User: What chemical problem does this site on a cyanobacterial peptidoglycan binding-like domain-containing protein pose for an antibody Fv?
Target: MSAMTNIETNGKSTVSTATIPASASVQSAAVQSRGIDLPLLKLGAAGEAVRFAQQRFIANGYRIGFNGQYGPQMKAAVEHFQRNYGGLVVDGIIGENTWRVLCDGDAEFRRLGRTFRVRFQTTKYPYDVNMPELYQGSVGDAVECLQLRLYDNGFFLFIDGIFGPKTLEVVKAFQRREGLKVDGIVGVQTWRKLGE
Starting design: VH: QVQLVQSGAEVKKPGSSVKVSCKASGYTSRLRFINWVRQAPGQGLEWIGQINTNNGKTNYNAKFQGRVTITVDKSTTTAYMELSSLRSEDTAVYFCAGVDYGVSLFALDYWGQGTTVTVSS VL: DIQMTQSPSSLSASVGDRVTITCKASQDIYDFLAWYQQKPGKAPKFLIYYTDDRAWGVPDRFSGSGSGTDFTLTISSLQPEDFATYFCQQDYNYPRTFGQGTKLEIK

In silico complex, binder last:
Amino acid sequence: MSAMTNIETNGKSTVSTATIPASASVQSAAVQSRGIDLPLLKLGAAGEAVRFAQQRFIANGYRIGFNGQYGPQMKAAVEHFQRNYGGLVVDGIIGENTWRVLCDGDAEFRRLGRTFRVRFQTTKYPYDVNMPELYQGSVGDAVECLQLRLYDNGFFLFIDGIFGPKTLEVVKAFQRREGLKVDGIVGVQTWRKLGE
Amino acid sequence: QVQLVQSGAEVKKPGSSVKVSCKASGYTSRLRFINWVRQAPGQGLEWIGQINTNNGKTNYNAKFQGRVTITVDKSTTTAYMELSSLRSEDTAVYFCAGVDYGVSLFALDYWGQGTTVTVSS
Amino acid sequence: DIQMTQSPSSLSASVGDRVTITCKASQDIYDFLAWYQQKPGKAPKFLIYYTDDRAWGVPDRFSGSGSGTDFTLTISSLQPEDFATYFCQQDYNYPRTFGQGTKLEIK
């Protein structure tokens, strides 16, 4: 641990709140002070983080809405996933451990993932739970998720939770390939492409 | 691609225990769970419980809690179900069934051939 | 526990008929529903998962539909080898529970 103290309570942080995840194993340098965790998601949440999680569940074969709203149908899918993946707490809450397996793109064979939108609706939760903005110098579980998603998208890099020069190079290459603004900053548009 | 082979039929007295084995072979690295399901004569299917083959954690149907123990021996790729304090209504065919991690999270993909357990005085 | 109720308990049909079997859950199970076929003296055979996805090698005359609490298995053109008992199973919550079965007799 070099320049930053992370405080972690089992991944119960909101966007931009830095905590030390209990499972973190690669954190050696920090810019600005604190590791950046993924937000804790549960029933009633809405935002780009919920939308990103939905993309990941759909990629795992779940038929849930794609609306950025964490409703009862999404909660059922989360609990089913936690139960059937094995080794996850079955609580319907996307915390650190559930996030890690969702961000990893190679856990199982899913060639012909059939995606099908369910007619359940979830409405009107405040759209305020977002993915963190990441840039060179960022560290934490959100950077690890970024690196896992880039690796699954065909880019070679270390999954070390540190947004260093190599991660910057890969983010720019990804942005270029996807027709995004090539700024090396992982914002809403980049996260949306990473979730696919 | 995974085969589940169970131990042979058992005849037991009330109050005793039975231990049924389920040996997995083939591409077993993708088996995450072994489930146990029974079928009494002329009846439907009843889920008993399951074991996570990687970490040994179990989930039991509350109906059998306290009488059932499910275990796995990783060195032989064999799961076991032990049911104690047997009664005549425990007479059934007992199946093991596996979930293939790489194919589906949503169903019992592979089934053993079944083991008949008869409880009679 | 989530109770699964099948209809009918048995039916007879001729080769070539369209056959429909229904399954009703006692509470919302979303789409977490599987179907199995069982022939006398054999273990169940996995047919359909997630309401309407066919297992590998299952003929396309078998189809599933439904959502929530009401589900249907349809065999669009019955074949002689389809004589069996059919079970639905919810995979939404513990304990996993099965319908009581539907015996299909070919006449």

Reply: It mixes aromatic rings, polar helical residues, exposed loop backbone and arginines, so a binder must cover greasy patches without stranding charges or hydrogen-bonding groups. Every structure and effect on binding here is a model's computed judgment, not a measurement. Numbering is sequential along each chain; binder residues carry VH or VL, and the rest are the target's.

User: The first candidate combines VH Leu105→Tyr, VL Tyr50→Val and VL Asn93→Asp. The leucine grazes Tyr62 and His80, the tyrosine lies against Tyr62 and Arg63 and hydrogen-bonds with Arg63, and the asparagine bonds to Arg83. What happens?

Reply: This is predicted to bind worse, and the starting design stays. No reliable pose emerges, so the cause is unclear, though valine would cover less surface than tyrosine.

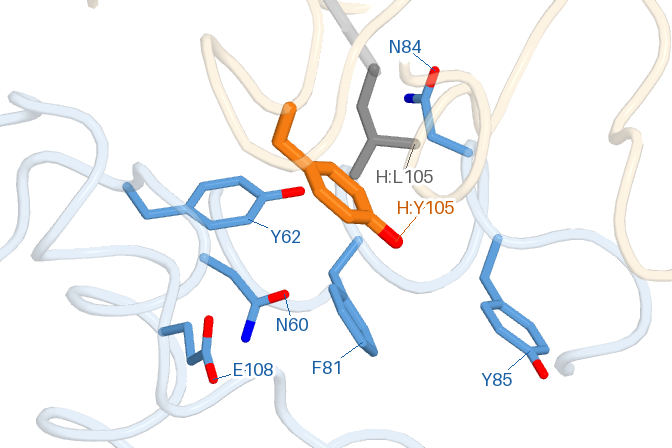
VH Leu105→Tyr near Tyr62, Phe81 and Asn84, with the old side chain gray, the new one orange and target residues blue. The close-ups each come from a single predicted structure, whose polar contacts are dashed; the discussion ignores those that don't recur across predictions.

User: What about VH Arg32→Lys, Lys57→Phe and Tyr101→Leu? Only the tyrosine reaches the target, brushing Tyr85 and Glu108.

Reply: It comes out ahead in the prediction and becomes the best design so far. In a shifted pose, VH Phe57 covers Gly86 and Gly87, VH Leu101 meets Phe109, VH Lys32 skims Tyr85, and VH Asn55 bonds to Tyr85's backbone. Glycines leave backbone exposed for a flat ring, which may contribute, but no mutation is isolated.

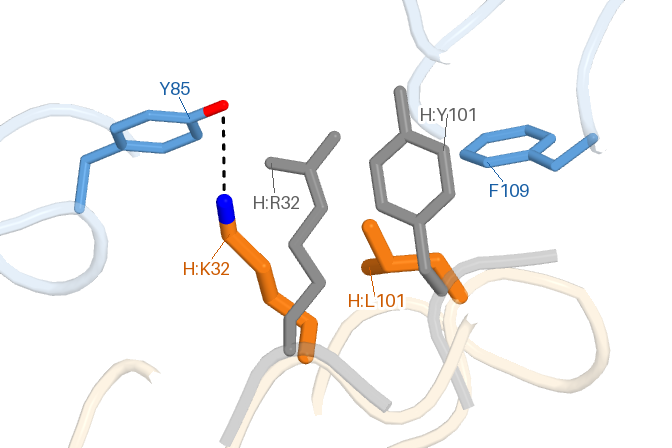
VH Tyr101→Leu and Arg32→Lys near Tyr85 and Phe109, with the old binder overlaid on the new pose.

User: Next come VH Ser29→Glu and Phe57→Leu. The serine grazes Glu108, and the ring covers the glycine pair.

Reply: The pair is expected to hurt and is dropped. VH Glu29 makes no lasting contact, VH Leu57 only brushes the glycines, and the pose moves, breaking VH Asn55's bond. Poorer coverage or repulsion from Glu108 could be responsible.

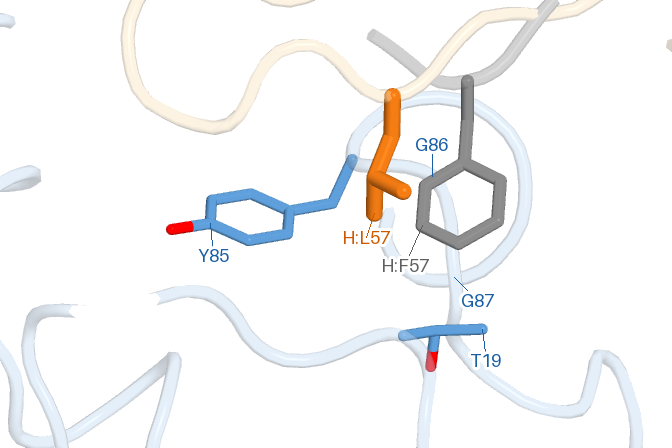
VH Phe57→Leu beside Tyr85, Gly86 and Gly87.

User: And VH Asn52→Leu with VL Tyr92→Gly? The asparagine bonds to Tyr85's backbone; the tyrosine rests on Ala76 and bonds to Arg83 through its own backbone.

Reply: They are predicted to be tolerated, without gain, and are not kept. VH Leu52 loses the hydrogen bond, but VL Gly92 retains its own, which needs no side chain. As the pose shifts, VL Phe32 reaches Ala76, perhaps compensating.

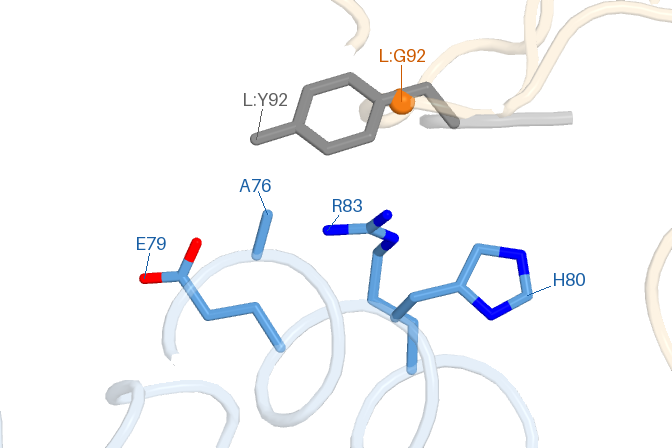
VL Tyr92→Gly near Ala76, Glu79 and Arg83.

User: How about VH Phe33→Ser, VH Asn52→Tyr and VL Asp52→Tyr? The originals respectively lean on Asn84, bond to Tyr85's backbone and form a salt bridge with Arg63.

Reply: Predicted binding is about level, so nothing carries forward. VH Ser33 loses contact, but in a new pose VH Tyr52 lies against Tyr85 and Gly86 and bonds to Arg83's backbone, while VL Tyr52 rests on Arg63. Gains and losses may cancel.

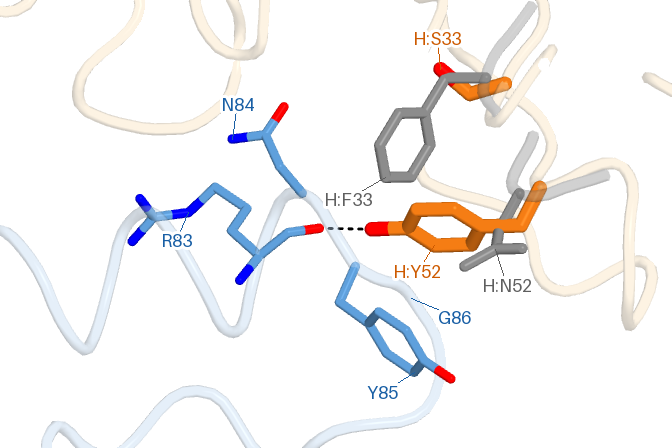
VH Asn52→Tyr and Phe33→Ser along Arg83 to Gly86, with the old binder overlaid on the new pose.

User: Consider VH Tyr27→Ile and Asn52→Arg. The tyrosine skims Glu108, and the asparagine holds Tyr85's backbone.

Reply: Little change is expected, and neither is retained. VH Ile27 has no stable contact. VH Arg52 bonds to the backbone of Asn84 and Tyr85, possibly offsetting a bond lost from VH Asn55.

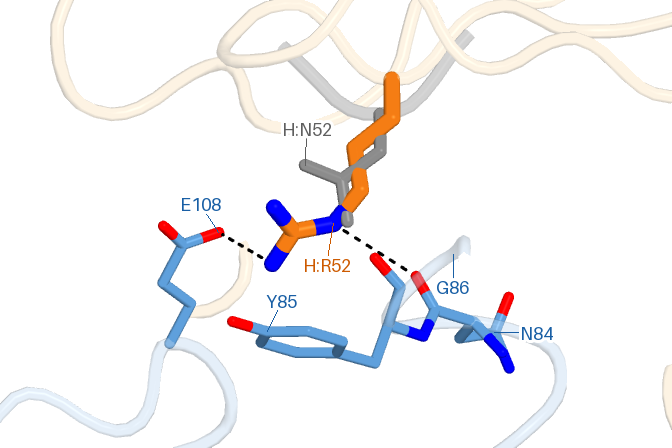
VH Asn52→Arg near Asn84, Tyr85 and Gly86.

User: What if VL Phe32→Thr accompanies VL Asp52→Tyr? The phenylalanine sits against Tyr62 and His80, and the aspartate pairs with Arg63.

Reply: That is predicted to be severely damaging, with no dependable pose, and is discarded. Since VL Tyr52 is tolerated in an earlier combination, suspicion falls on threonine, probably too small to span those target rings.

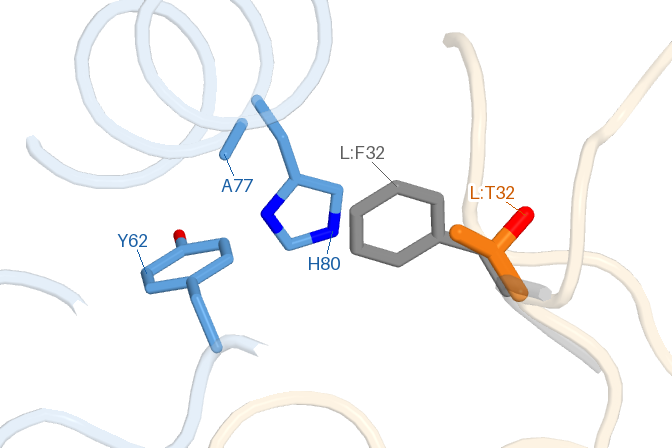
VL Phe32→Thr near Tyr62 and His80, with the variant overlaid on the earlier pose.

User: Now take VH Leu105→Gly, VL Asp91→Gly and VL Tyr94→Asn. The leucine contacts Tyr62, the aspartate hydrogen-bonds with His80, and the tyrosine lies along Arg83 and bonds to its backbone.

Reply: The set is predicted to be advantageous, making this the best design so far. VH Gly105 grazes Asn60, Gly61 and His80; VL Gly91 keeps the backbone bond to His80; VL Asn94 brushes Arg83 and Asn84. VL Asp31 now pairs with Arg63, and VL Asn93 settles against Arg83. Less bulk may let neighbors fit better, though the credit cannot be divided.

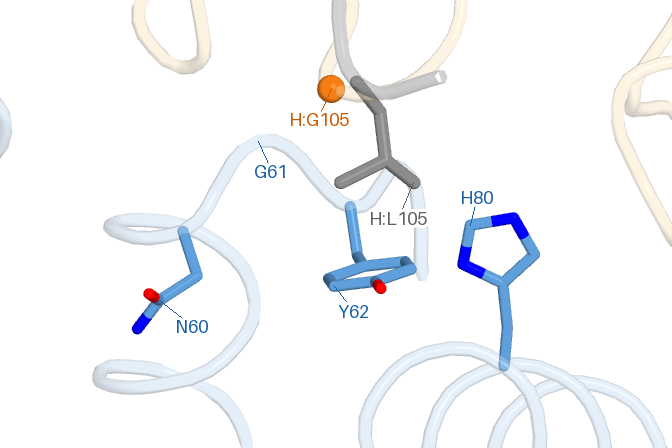
VH Leu105→Gly near Asn60, Gly61, Tyr62 and His80.

User: Then VH Asp100→Phe, VH Gly105→Leu and VL Gly91→Ser? The aspartate has no regular partner, and the glycines make the contacts just described.

Reply: The prediction scarcely moves, so the glycines stay. VH Phe100 finds no partner, VL Ser91 keeps the His80 bond, and VH Leu105 meets Tyr62, Phe81 and Asn84 in an altered pose. Glycine thus seems dispensable at both positions here.

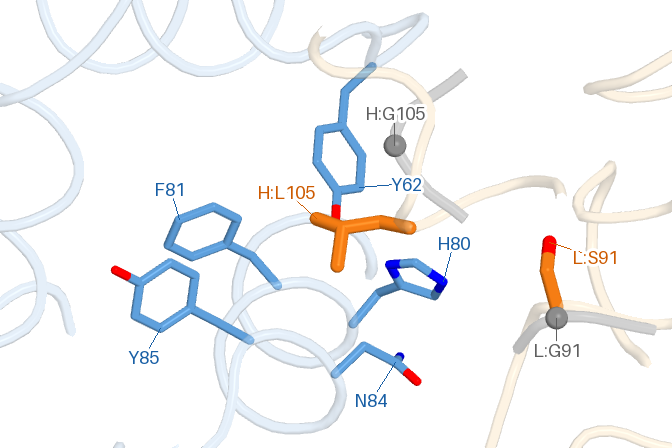
VH Gly105→Leu and VL Gly91→Ser near Tyr62, His80 and Phe81, with the old binder overlaid on the new pose.

User: What of VH Asn52→Thr, VH Asn55→Met and VL Arg96→His? Both asparagines bond to Tyr85's backbone, and the arginine bonds to Asn84.

Reply: This falls behind in the prediction and is set aside. VH Thr52 merely grazes Asn84, and the other two lose contact. Removing these hydrogen bonds together probably loosens the hold on Asn84 and Tyr85.

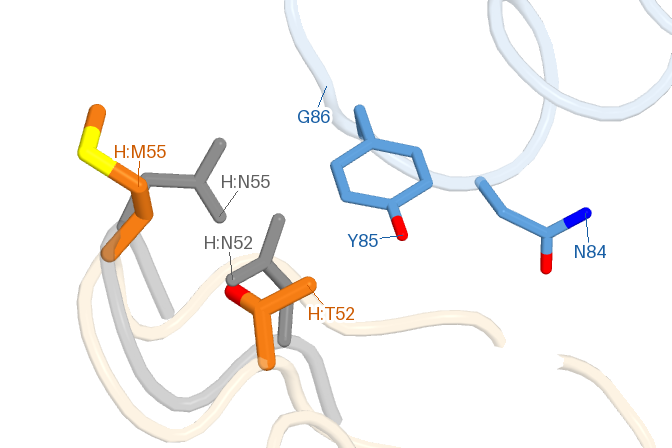
VH Asn55→Met and Asn52→Thr near Asn84, Tyr85 and Gly86.

User: Another candidate has VH Phe57→Ser, VH Gly102→Met and VL Asp53→Gln. The ring covers Tyr85 and Gly86, the glycine skims Phe109, Leu112 and Arg114, and the aspartate pairs with Arg63.

Reply: It is predicted to bind far worse and is rejected. The model cannot place it with confidence, but losing both a ring and a salt bridge is a plausible cause.

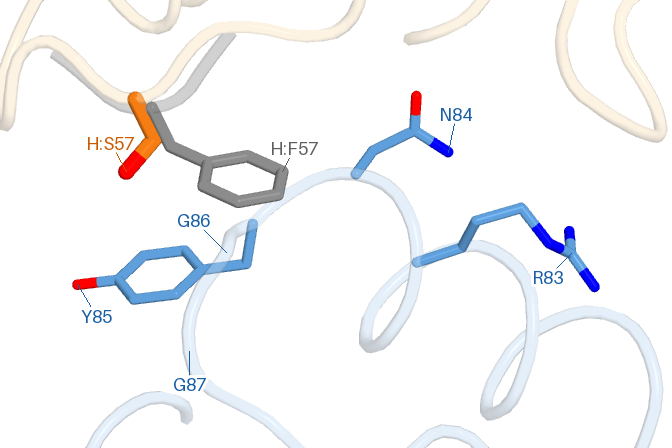
VH Phe57→Ser near Tyr85, Gly86 and Gly87, with the variant overlaid on the earlier pose.

User: How do VH Gly102→Glu, VH Phe106→Tyr and VL Tyr30→Phe fare? The glycine lies loosely by Leu112, the phenylalanine brushes His80, and the tyrosine rests on Ala76.

Reply: They look neutral in the prediction and are not adopted. VH Glu102 leans on Leu112, VH Tyr106 still brushes His80, and VL Phe30 covers Gln73 and Ala76. Both aromatic swaps preserve the ring, so the hydroxyls probably matter little.

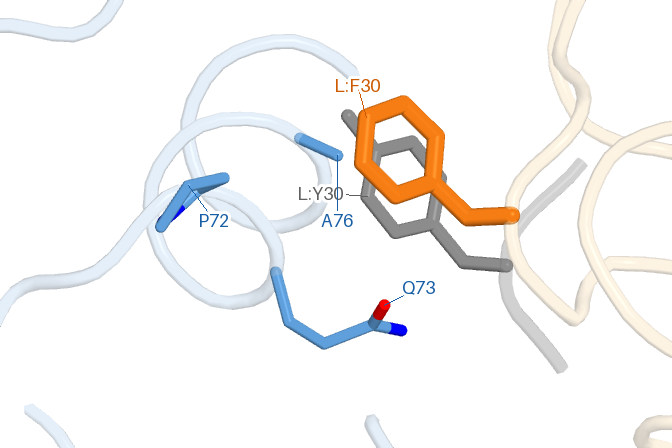
VL Tyr30→Phe near Pro72, Gln73 and Ala76.

User: And VH Phe57→His, VL Asp52→Glu and VL Arg96→Asn? The current residues cover Tyr85 and Gly86, pair with Arg63 and bond to Asn84, respectively.

Reply: Together they are expected to hurt, so they are left out. VH His57 keeps the ring contacts and VL Glu52 bridges to Arg63 and Arg119, but VL Asn96 no longer reaches Asn84. That loss, or histidine's greater polarity, may outweigh the added charge pairing.

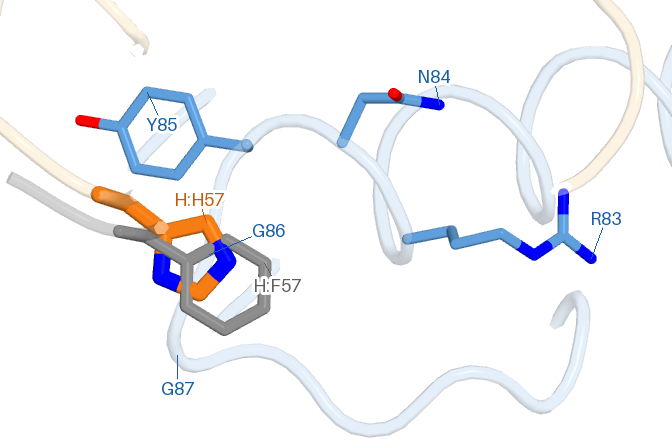
VH Phe57→His near Tyr85, Gly86 and Gly87.

User: Suppose VH Leu101→Gly joins VL Asp52→Tyr. The leucine contacts Phe109, and the aspartate still pairs with Arg63.

Reply: This is predicted to bind better and takes over as the best design so far. The new residues only graze Glu108 and Arg63, respectively, but the pose shifts: VH Val103 and VH Gly105 bond through their backbones to Asn84, and VH Phe57 regains Gly87. Glycine may let CDR-H3 settle differently, although the tyrosine could contribute.

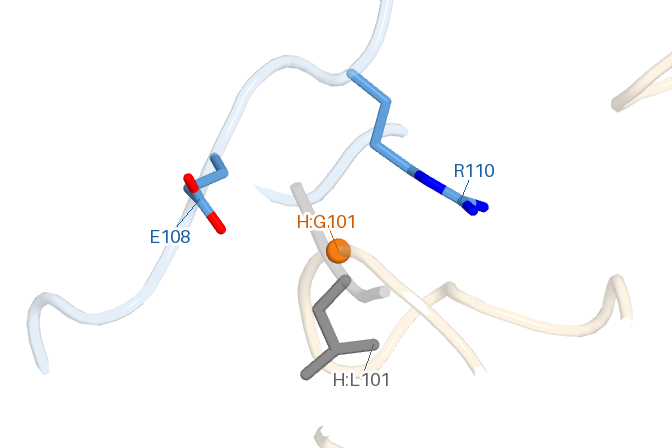
VH Leu101→Gly near Glu108 and Arg110, with the old binder overlaid on the new pose.

User: What about VH Gly101→Leu with VL Asn94→Tyr? At present these just brush Glu108 and Arg83, respectively.

Reply: They come out far behind in the prediction and are not kept. VH Leu101 meets Ala107 and VL Tyr94 hydrogen-bonds with Asn84, but the pose moves and VL loses contacts with Arg111 and Arg119. The bulk seems to buy local contacts at the expense of the wider fit.

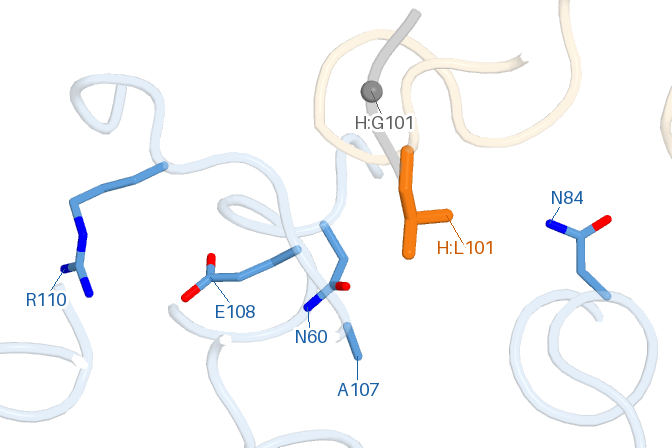
VH Gly101→Leu near Ala107, Glu108 and Arg110.

User: Take VH Phe57→Leu, VL Tyr50→Gln and VL Asn93→Pro. The phenylalanine covers both glycines, while the tyrosine and asparagine touch and hydrogen-bond with Arg63 and Arg83, respectively.

Reply: The predicted damage is large, and the candidate is dropped. VL Gln50 preserves the Arg63 contacts, but VH Leu57 misses Gly87, and VL Pro93, unable to donate a hydrogen bond, only skims Arg83. Contacts with Arg114 and Arg119 also disappear. These losses probably add up.

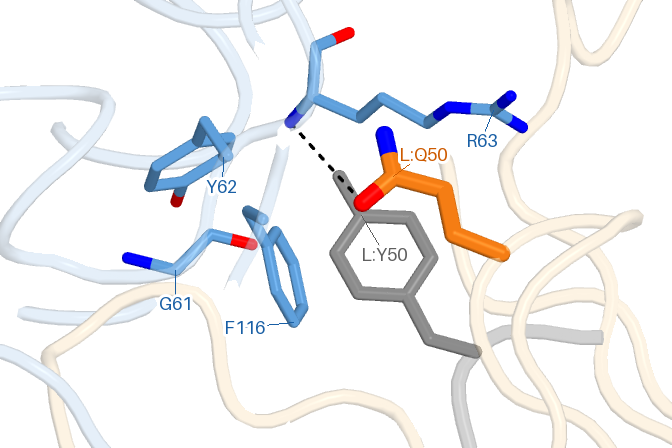
VL Tyr50→Gln near Gly61, Tyr62 and Arg63.

User: And VH Phe57→Met, VH Asp109→Tyr and VL Asn94→Thr? The ring spans the glycines, the aspartate has no consistent contact, and the asparagine grazes Arg83.

Reply: Binding is predicted to be worse, so these are not kept either. VH Met57 reaches Gly86 but not Gly87, the other two gain nothing, and VL loses contacts with Arg111 and Arg114. Reduced coverage of the glycines may again contribute.

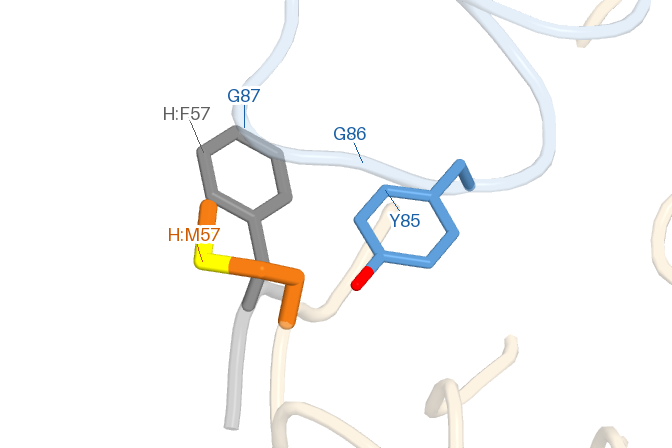
VH Phe57→Met beside Tyr85, Gly86 and Gly87.

User: Which design is best overall, and what does this target want?

Reply: The best carries VH Arg32→Lys, Lys57→Phe, Tyr101→Gly and Leu105→Gly, with VL Asp52→Tyr, Asp91→Gly and Tyr94→Asn. It is predicted to bind far better than the start, with moderate confidence in the interface.
Final design: VH: QVQLVQSGAEVKKPGSSVKVSCKASGYTSRLKFINWVRQAPGQGLEWIGQINTNNGFTNYNAKFQGRVTITVDKSTTTAYMELSSLRSEDTAVYFCAGVDGGVSGFALDYWGQGTTVTVSS VL: DIQMTQSPSSLSASVGDRVTITCKASQDIYDFLAWYQQKPGKAPKFLIYYTYDRAWGVPDRFSGSGSGTDFTLTISSLQPEDFATYFCQQGYNNPRTFGQGTKLEIK

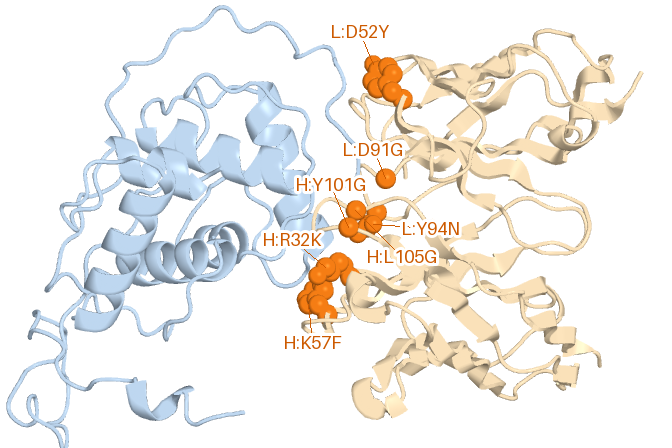
The whole final complex, with the target pale blue, the binder pale orange and side chains that differ from the start as orange spheres.

The predictions favor aromatic cover from VH Phe57 over Gly86 and Gly87, and from VL Phe32 against Tyr62 and His80. They favor hydrogen-bonding partners along Arg83 to Gly86, supplied by VL Asn93, VL Arg96, VH Asn52, VH Asn55 and the CDR-H3 backbone, though VH position 52 accepts varied side chains. Around the arginines, the favored design places VL Tyr50 against Arg63, VL Asp53 by Arg63 and Arg114, and VL Asp28 by Arg119; VL position 52 need not be acidic. In the final pose, small residues appear to suit VH position 101 and VL position 94.

The predictions argue against restoring bulk at those two positions together, replacing either phenylalanine, or shortening VL Arg96. Because every candidate combines mutations, each single-position preference remains an inference.